The target is an alpha/beta hydrolase from Chloroflexota.

Target sequence: MATLVLVHGTTAGGWVWNHIRQRLRNAGHEVYTPTLTGLGERVHLLSREVGLNTHVMDIVNVLRYEDLRNVILVGHSYAGMVITGVADQAPDRIRKLIYFDAAVPETGESMLDLVPAEVRQDTERRVQLEGEGWLIPVMRGPNDVPAKNTPHPWKSWVDPLMLQNSATRQLPCTYIRFSADKQPGAYFQLAMEKSWRRAQMWGWKLYEVETVHQILPDPEPKAAVLLDLVASMV

Starting binder sequence: MTELERLTREYQANPSPELDRAIVRIIADIEAAFERQANEIWASSARGGGPGIVKYSADEWALLTAVSDARIEVNRGRRR

In silico complex, binder last:
Amino acid sequence: MATLVLVHGTTAGGWVWNHIRQRLRNAGHEVYTPTLTGLGERVHLLSREVGLNTHVMDIVNVLRYEDLRNVILVGHSYAGMVITGVADQAPDRIRKLIYFDAAVPETGESMLDLVPAEVRQDTERRVQLEGEGWLIPVMRGPNDVPAKNTPHPWKSWVDPLMLQNSATRQLPCTYIRFSADKQPGAYFQLAMEKSWRRAQMWGWKLYEVETVHQILPDPEPKAAVLLDLVASMV
Amino acid sequence: MTELERLTREYQANPSPELDRAIVRIIADIEAAFERQANEIWASSARGGGPGIVKYSADEWALLTAVSDARIEVNRGRRR
């Protein structure tokens, strides 16, 4: 039996994990799928002040108040920023980090520093035109399921992550790349390529899974790789 | 149909402690084999023997699906 905390990315919520959580729980694992402040069923808490550290502390407090130890901490997409910050704050509670097609930051970097210029420019434009200067609007791509998506606080992408302990170098880290939707002209799907190269350069344990970036449309291969990882010593 | 799939179907029809133990042992053997393969891929990369990326083949994907299904069925039977 393992304990997992699954952290969602931009505009999503804990609800994206529902199928994967059910598969993991049915296999006998303890699974938490918290929703970050201002997102999903917590959209009523959204404000201009919600930023990256708000989300880091959301998860630190889940670990503290649920009294969790030996946690497998999984971050999807934007949540690579979040889980890296959590590892810096509470490394003694974490068994390993899993970057689930996710951002891989160094200290001083923001999400904006990690995405390609095309993604940055398009996102900045949409924040101004549709997000009132402070919200990332819901994505409308071919793999998006917008029924429960909510606008995302722009501050969380702009805030730099400040690290004291370089926790990613001290904890076992695995990077899982989703490859099925990564083709020319799909620059949002290529947003994590800098992070993927960094994970390779850092000698992390690497997986590639033929699935799409978004969690909800194709959950089965995502559940399967997590089940394999939690069963093994790797 | 693999032995794991056959035993899983037999367990679904008639759960028993004997079938539980047999299925769990096969799962453990498969998972150990996957772990050895992954470790060799990563270790080989350190020696310049490839990119060090674990990718599941179609057959490996099918086997992982069967392991996941078997774990779910055994866990369901233990709850009853």
């Amino acid at each position: 039996m393992a304990t997992l905390v699954l952290v969602h990315g931009t505009t999503a919520g804990g609800w994206v994990w529902n199928h994967i959580r059910q598969r993991l729980r049915n296999a006998g694992h303890e699974v938490y799928t918290p929703t970050l402040t201002g997102l999903g069923e917590r959209v009523h808490l959204l404000s201009r002040e919600v930023g990256l550290n708000t989300h880091v502390m959301d998860i630190v407090n889940v670990l503290r108040y649920e009294d969790l130890r030996n946690v497998i901490l999984v971050g999807h997409s934007y949540a690579g920023m979040v889980i890296t910050g959590v590892a810096d704050q509470a490394p003694d509670r974490i068994r390993k980090l899993i970057y689930f097609d996710a951002a891989v930051p160094e200290t001083g970097e923001s999400m904006l520093d990690l995405v390609p210029a095309e993604v940055r420019q398009d996102t900045e434009r949409r924040v101004q035109l549709e997000g009132e200067g402070w919200l990332i609007p819901v994505m409308r791509g071919p793999n998006d399921v917008p029924a429960k998506n909510t606008p995302h606080p722009w501050k969380s992408w702009v805030d730099p992550l400040m690290l004291q302990n370089s926790a990613t170098r001290q904890l076992p880290c695995t990077y899982i790349r989703f490859s099925a939707d990564k083709q020319p002209g799909a620059y949002f799907q290529l947003a994590m390529e800098k992070s993927w190269r960094r994970a390779q350069m850092w000698g992390w344990k690497l997986y590639e899974v033929e699935t799409v970036h978004q969690i909800l449309p194709d959950p089965e291969p995502k559940a399967a790789v997590l089940l394999d990882l939690v069963a093994s010593m790797v | 149909m693999t032995e794991l799939e056959r035993l899983t179907r037999e367990y679904q029809a008639n759960p028993s402690p004997e079938l539980d133990r047999a299925i769990v042992r096969i799962i453990a053997d498969i998972e150990a084999a996957f772990e050895r393969q992954a470790n060799e891929i990563w270790a080989s990369s350190a020696r310049g023997g490839g990119p060090g990326i674990v990718k599941y083949s179609a057959d490996e994907w099918a086997l992982l699906t069967a392991v996941s299904d078997a774990r779910i069925e055994v866990n369901r039977g233990r709850r009853r």

Every structure and binding outcome described here was computed, not measured.

The first design swapped K55H and Y56S in a binder loop, and was predicted to destabilize the complex greatly. K55 had formed a salt bridge with the target's E208, while Y56 had rested against the target's Y207 and V225 and hydrogen-bonded to D228. Histidine is mostly uncharged and serine is much smaller than tyrosine, so either swap could explain why the binder no longer found a reliable position.

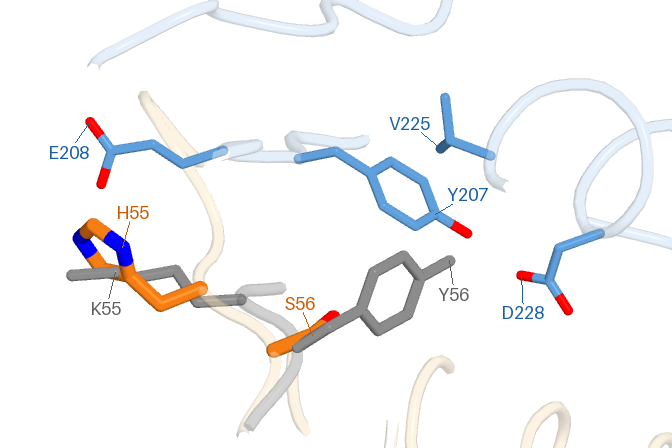
K55H and Y56S overlaid on the earlier pose near target Y207, E208, V225 and D228, with old side chains gray, new ones orange and target residues blue. Each close-up shows one of several predicted models, with close polar atoms joined by dashes; the description keeps to bonds found in a majority of the models.

Applied to the starting binder, E31A and S68T were predicted to stabilize the complex greatly. E31 had leaned on the target's A231, which alanine only grazed. S68 had hydrogen-bonded to the target's R23, whereas threonine met L227 instead. Its extra methyl group may suit that nonpolar neighbor, though the two swaps were not tested separately. This became the best design so far.

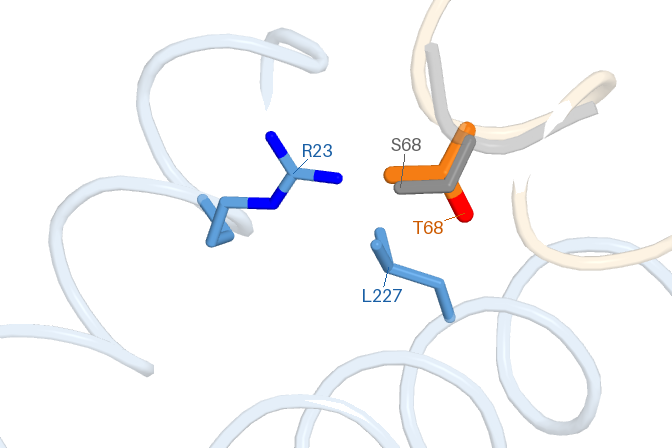
S68T with target R23 and L227.

Adding S16T left the predicted stability essentially unchanged. Neither serine nor threonine at this loop position made lasting contact with the target, and the swap was not kept.

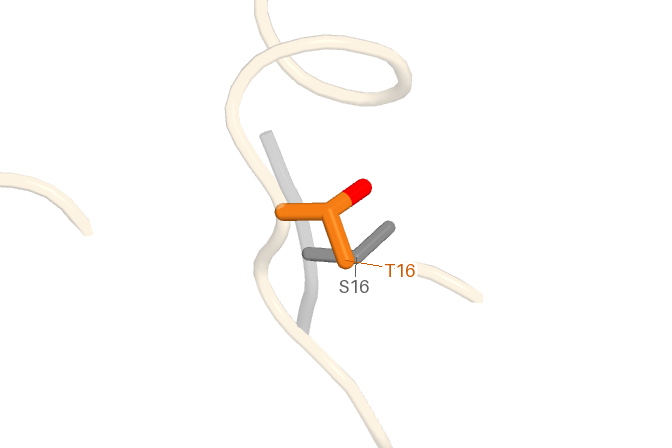
S16T, with no target residue close enough to draw.

A large predicted destabilization followed S45G and N75V, which were both dropped. The binder's N75 had hydrogen-bonded to the backbone of target N26, something a valine side chain cannot do. S45 had no steady contact, but glycine could have loosened the binder's second helix. The model gave no dependable arrangement that might distinguish these causes.

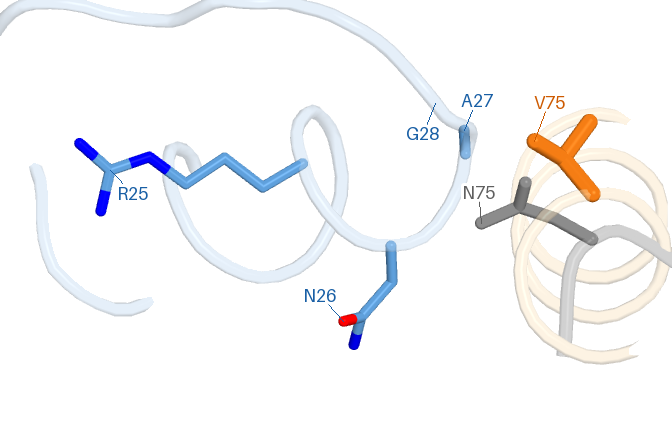
N75V overlaid on the earlier pose beside target R25, N26, A27 and G28.

The next design combined Y56K, L64M and I72E, and was predicted to destabilize the complex severely. Y56 had touched the target's Y207 and hydrogen-bonded to D228, L64 had lain against D228, and I72 had covered N26 and A27. Trading an aromatic ring and a nonpolar side chain for charged groups plausibly spoiled the fit, but no single swap could be blamed.

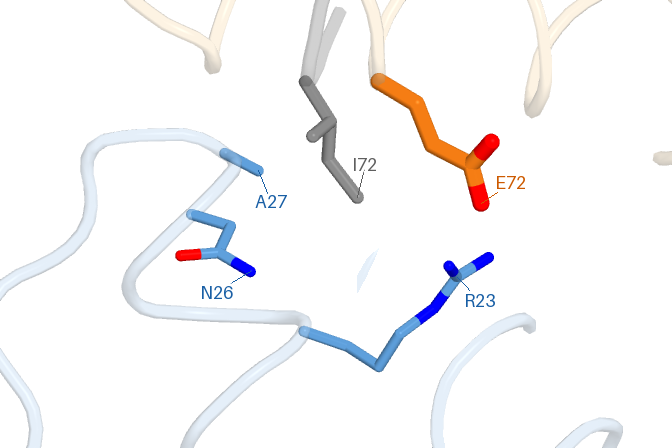
I72E overlaid on the earlier pose near target R23, N26 and A27.

Together, I53V and T68F were predicted to destabilize the complex, and were set aside. Valine kept the same target neighbors as isoleucine: W196, L206, Y207 and E208. Phenylalanine reached beyond the target's L227 to D228 and A231, so touching more residues was no guarantee of improvement. The smaller valine may have filled its site less well, or the ring may have crowded the target helix.

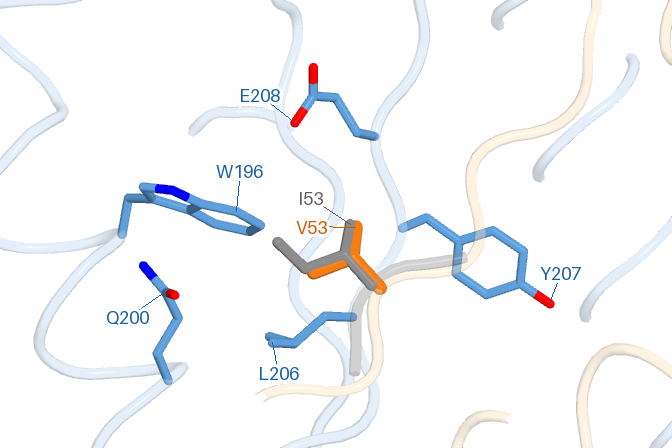
I53V among target W196, Q200, L206, Y207 and E208.

Q12A, in the binder's first helix, was predicted to leave the complex about as stable as before. The position made no regular contact in either form. Elsewhere, the binder's N75 settled more closely against target N26, without a clear benefit, and the swap was not retained.

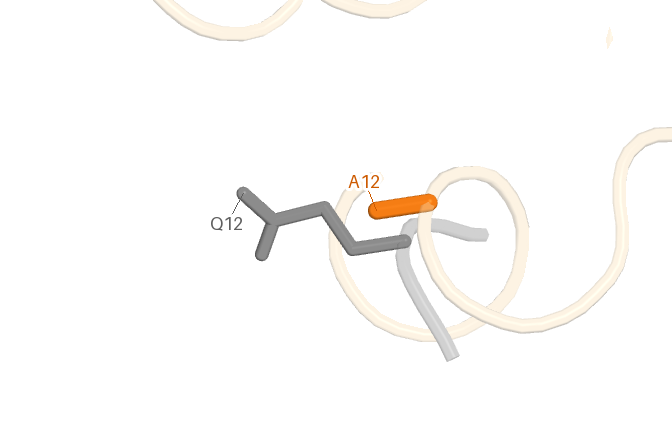
Q12A, with no target residue within drawing range.

The trio Q37R, G50S and N75V was predicted to stabilize the complex, giving a new best design so far. Positions 37 and 50 had no steady target contact before or after. V75 gave up the hydrogen bond to target N26 and nestled against A27 and G28, a reasonable place for a small nonpolar group. The binder's P51 also gained contact with target Q200, and Y56 with V225 and D228. The credit cannot be divided, but valine was evidently tolerated here. That points to S45G as the earlier problem, unless the new companion swaps compensated for N75V.

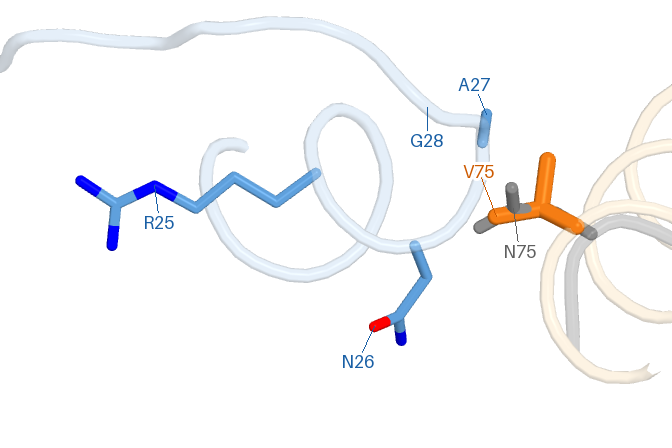
N75V beside target R25, N26, A27 and G28.

On its own, K55Q was predicted to destabilize the complex sharply, leaving the binder without a well-defined placement. Glutamine is polar but cannot reproduce lysine's salt bridge with the target's E208. Along with the earlier histidine design, this suggests that the positive charge matters.

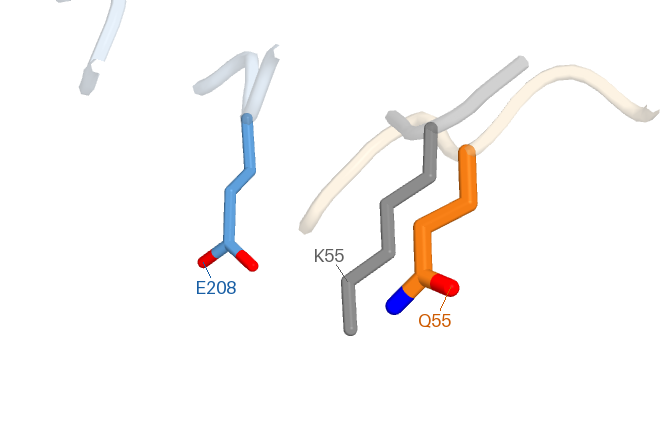
K55Q overlaid on the earlier pose opposite target E208.

With W42M and R71M, the prediction was a strongly destabilized complex. The binder's W42 had lain across target K205 and Y207 and hydrogen-bonded to the backbone of L206, while R71 had touched A27. Methionine has neither tryptophan's broad ring nor its NH donor, making W42M a likely cause, although R71M may have contributed.

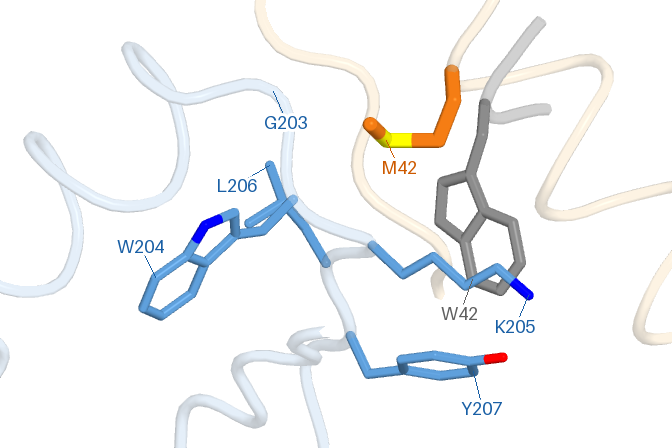
W42M beside the target stretch from G203 to Y207.

Another design carried F34N, G52E and Y56M, and was predicted to destabilize the complex heavily. F34 had touched the target's D228, G52 had brushed L206, and Y56 had contacted Y207, V225 and D228. The swaps removed two aromatic rings and put a charged side chain where glycine had allowed a close approach. Any of these could have unsettled the interface.

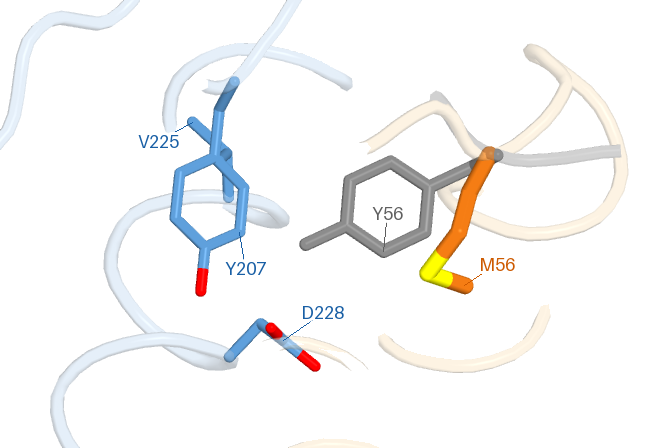
Y56M with target Y207, V225 and D228.

The single swap Y56F was predicted to stabilize the complex and became the best design so far. Removing the hydroxyl ended the hydrogen bond to target D228, but the ring stayed against Y207 and met L226 in place of V225. Other contacts shifted too. The binder's F34 reached target L229, and E35 reached M233 and hydrogen-bonded to the backbone of V234. Meanwhile, W61 left target P221 and A224, and L64 left D228. The ring thus appears to be the useful part of residue 56, perhaps fitting a more nonpolar site without its hydroxyl.

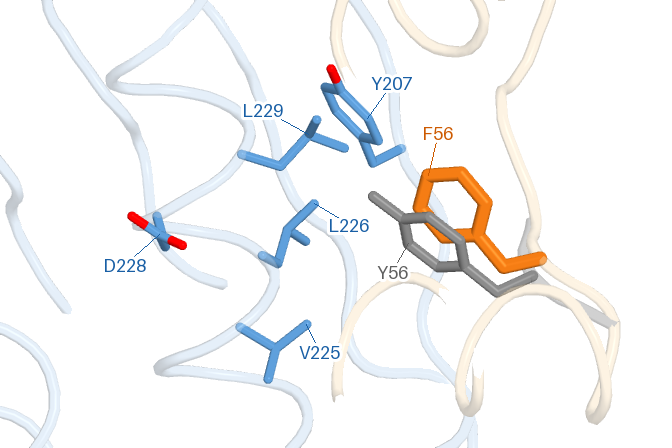
Y56F among target Y207, V225, L226, D228 and L229.

Building on that, W42Y, F56G and L64I were predicted to destabilize the complex greatly. Glycine removed the ring that had met target Y207 and L226. Tyrosine may not have reproduced W42's hydrogen bond to the backbone of target L206, and isoleucine changed the shape facing L229. With no reliable structure, their effects could not be separated.

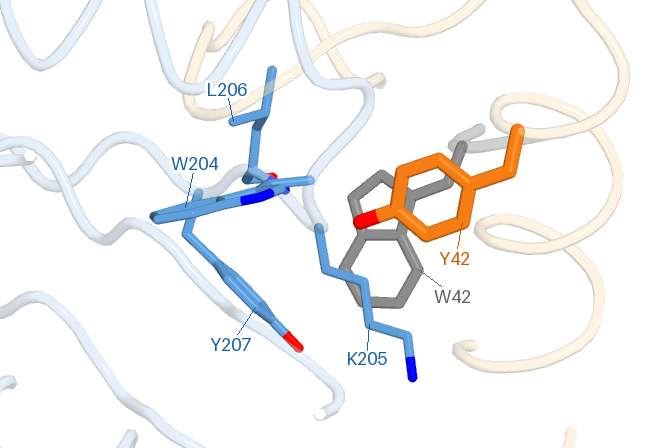
W42Y overlaid on the earlier pose near target W204, K205, L206 and Y207.

Predicted stability fell steeply with I53T and V54K. The binder's I53 had sat among target W196, L206, Y207 and E208, a largely nonpolar site that threonine would probably suit less well. V54 had touched Y207 and formed backbone hydrogen bonds with L206 and E208, pairing with the target's strand.

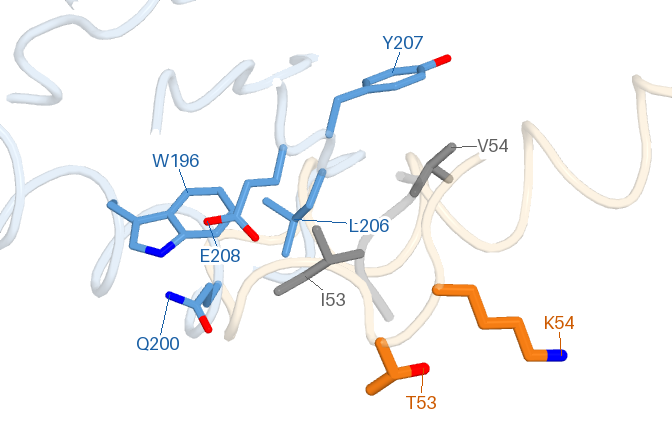
I53T and V54K overlaid on the earlier pose with target W196, Q200, L206, Y207 and E208.

V54K alone was also predicted to destabilize the complex greatly, so I53T was not needed for such a loss. Lysine has the same backbone groups, which points to the side chain. Branched valine favors an extended strand and fits compactly against target Y207, while a long, charged lysine probably does neither as well.

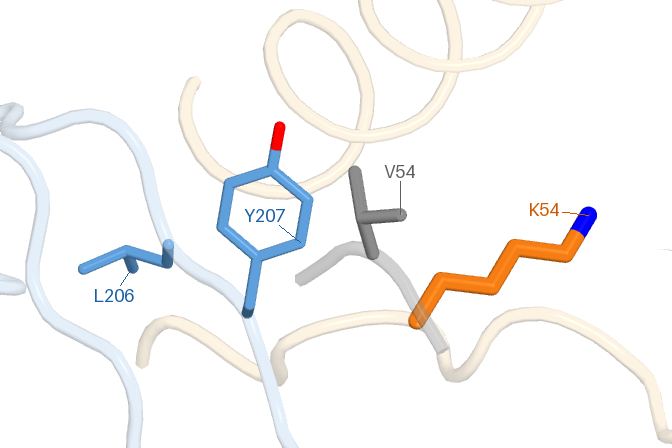
V54K overlaid on the earlier pose beside target L206 and Y207.

The best design overall carried E31A, Q37R, G50S, Y56F, S68T and N75V. It was predicted to form a far more stable complex than the starting binder, with a confidently modelled interface.

Final binder sequence: MTELERLTREYQANPSPELDRAIVRIIADIAAAFERRANEIWASSARGGSPGIVKFSADEWALLTAVTDARIEVVRGRRR

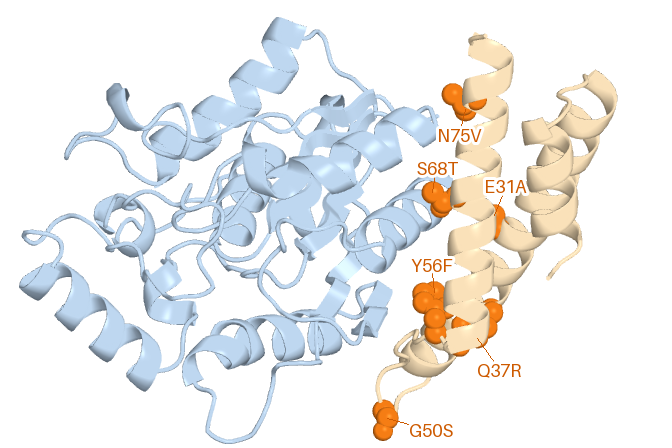
The whole final complex, with the target pale blue, the binder pale orange and side chains that differ from the start as orange spheres.

For this target, the predictions favor a binder that pairs with the strand from K205 to V209. Single swaps give the clearest support: compact valine at binder position 54, positively charged lysine at 55 facing target E208, and phenylalanine at 56 against target Y207 and L226. Combined swaps suggest also keeping tryptophan at 42 and isoleucine at 53.

In the final model, the binder's F34, W61 and L64 provided nonpolar cover for the target helix around V225 to L229, and I72 and V75 lay against the target stretch from N26 to G28. Polar links joined binder T68 and R71 to target D228, and binder D69 to target R23. The predictions argue against putting lysine at 54 or neutralizing 55 and, less directly, against losing the rings at 42 and 56 or introducing glycine at 45.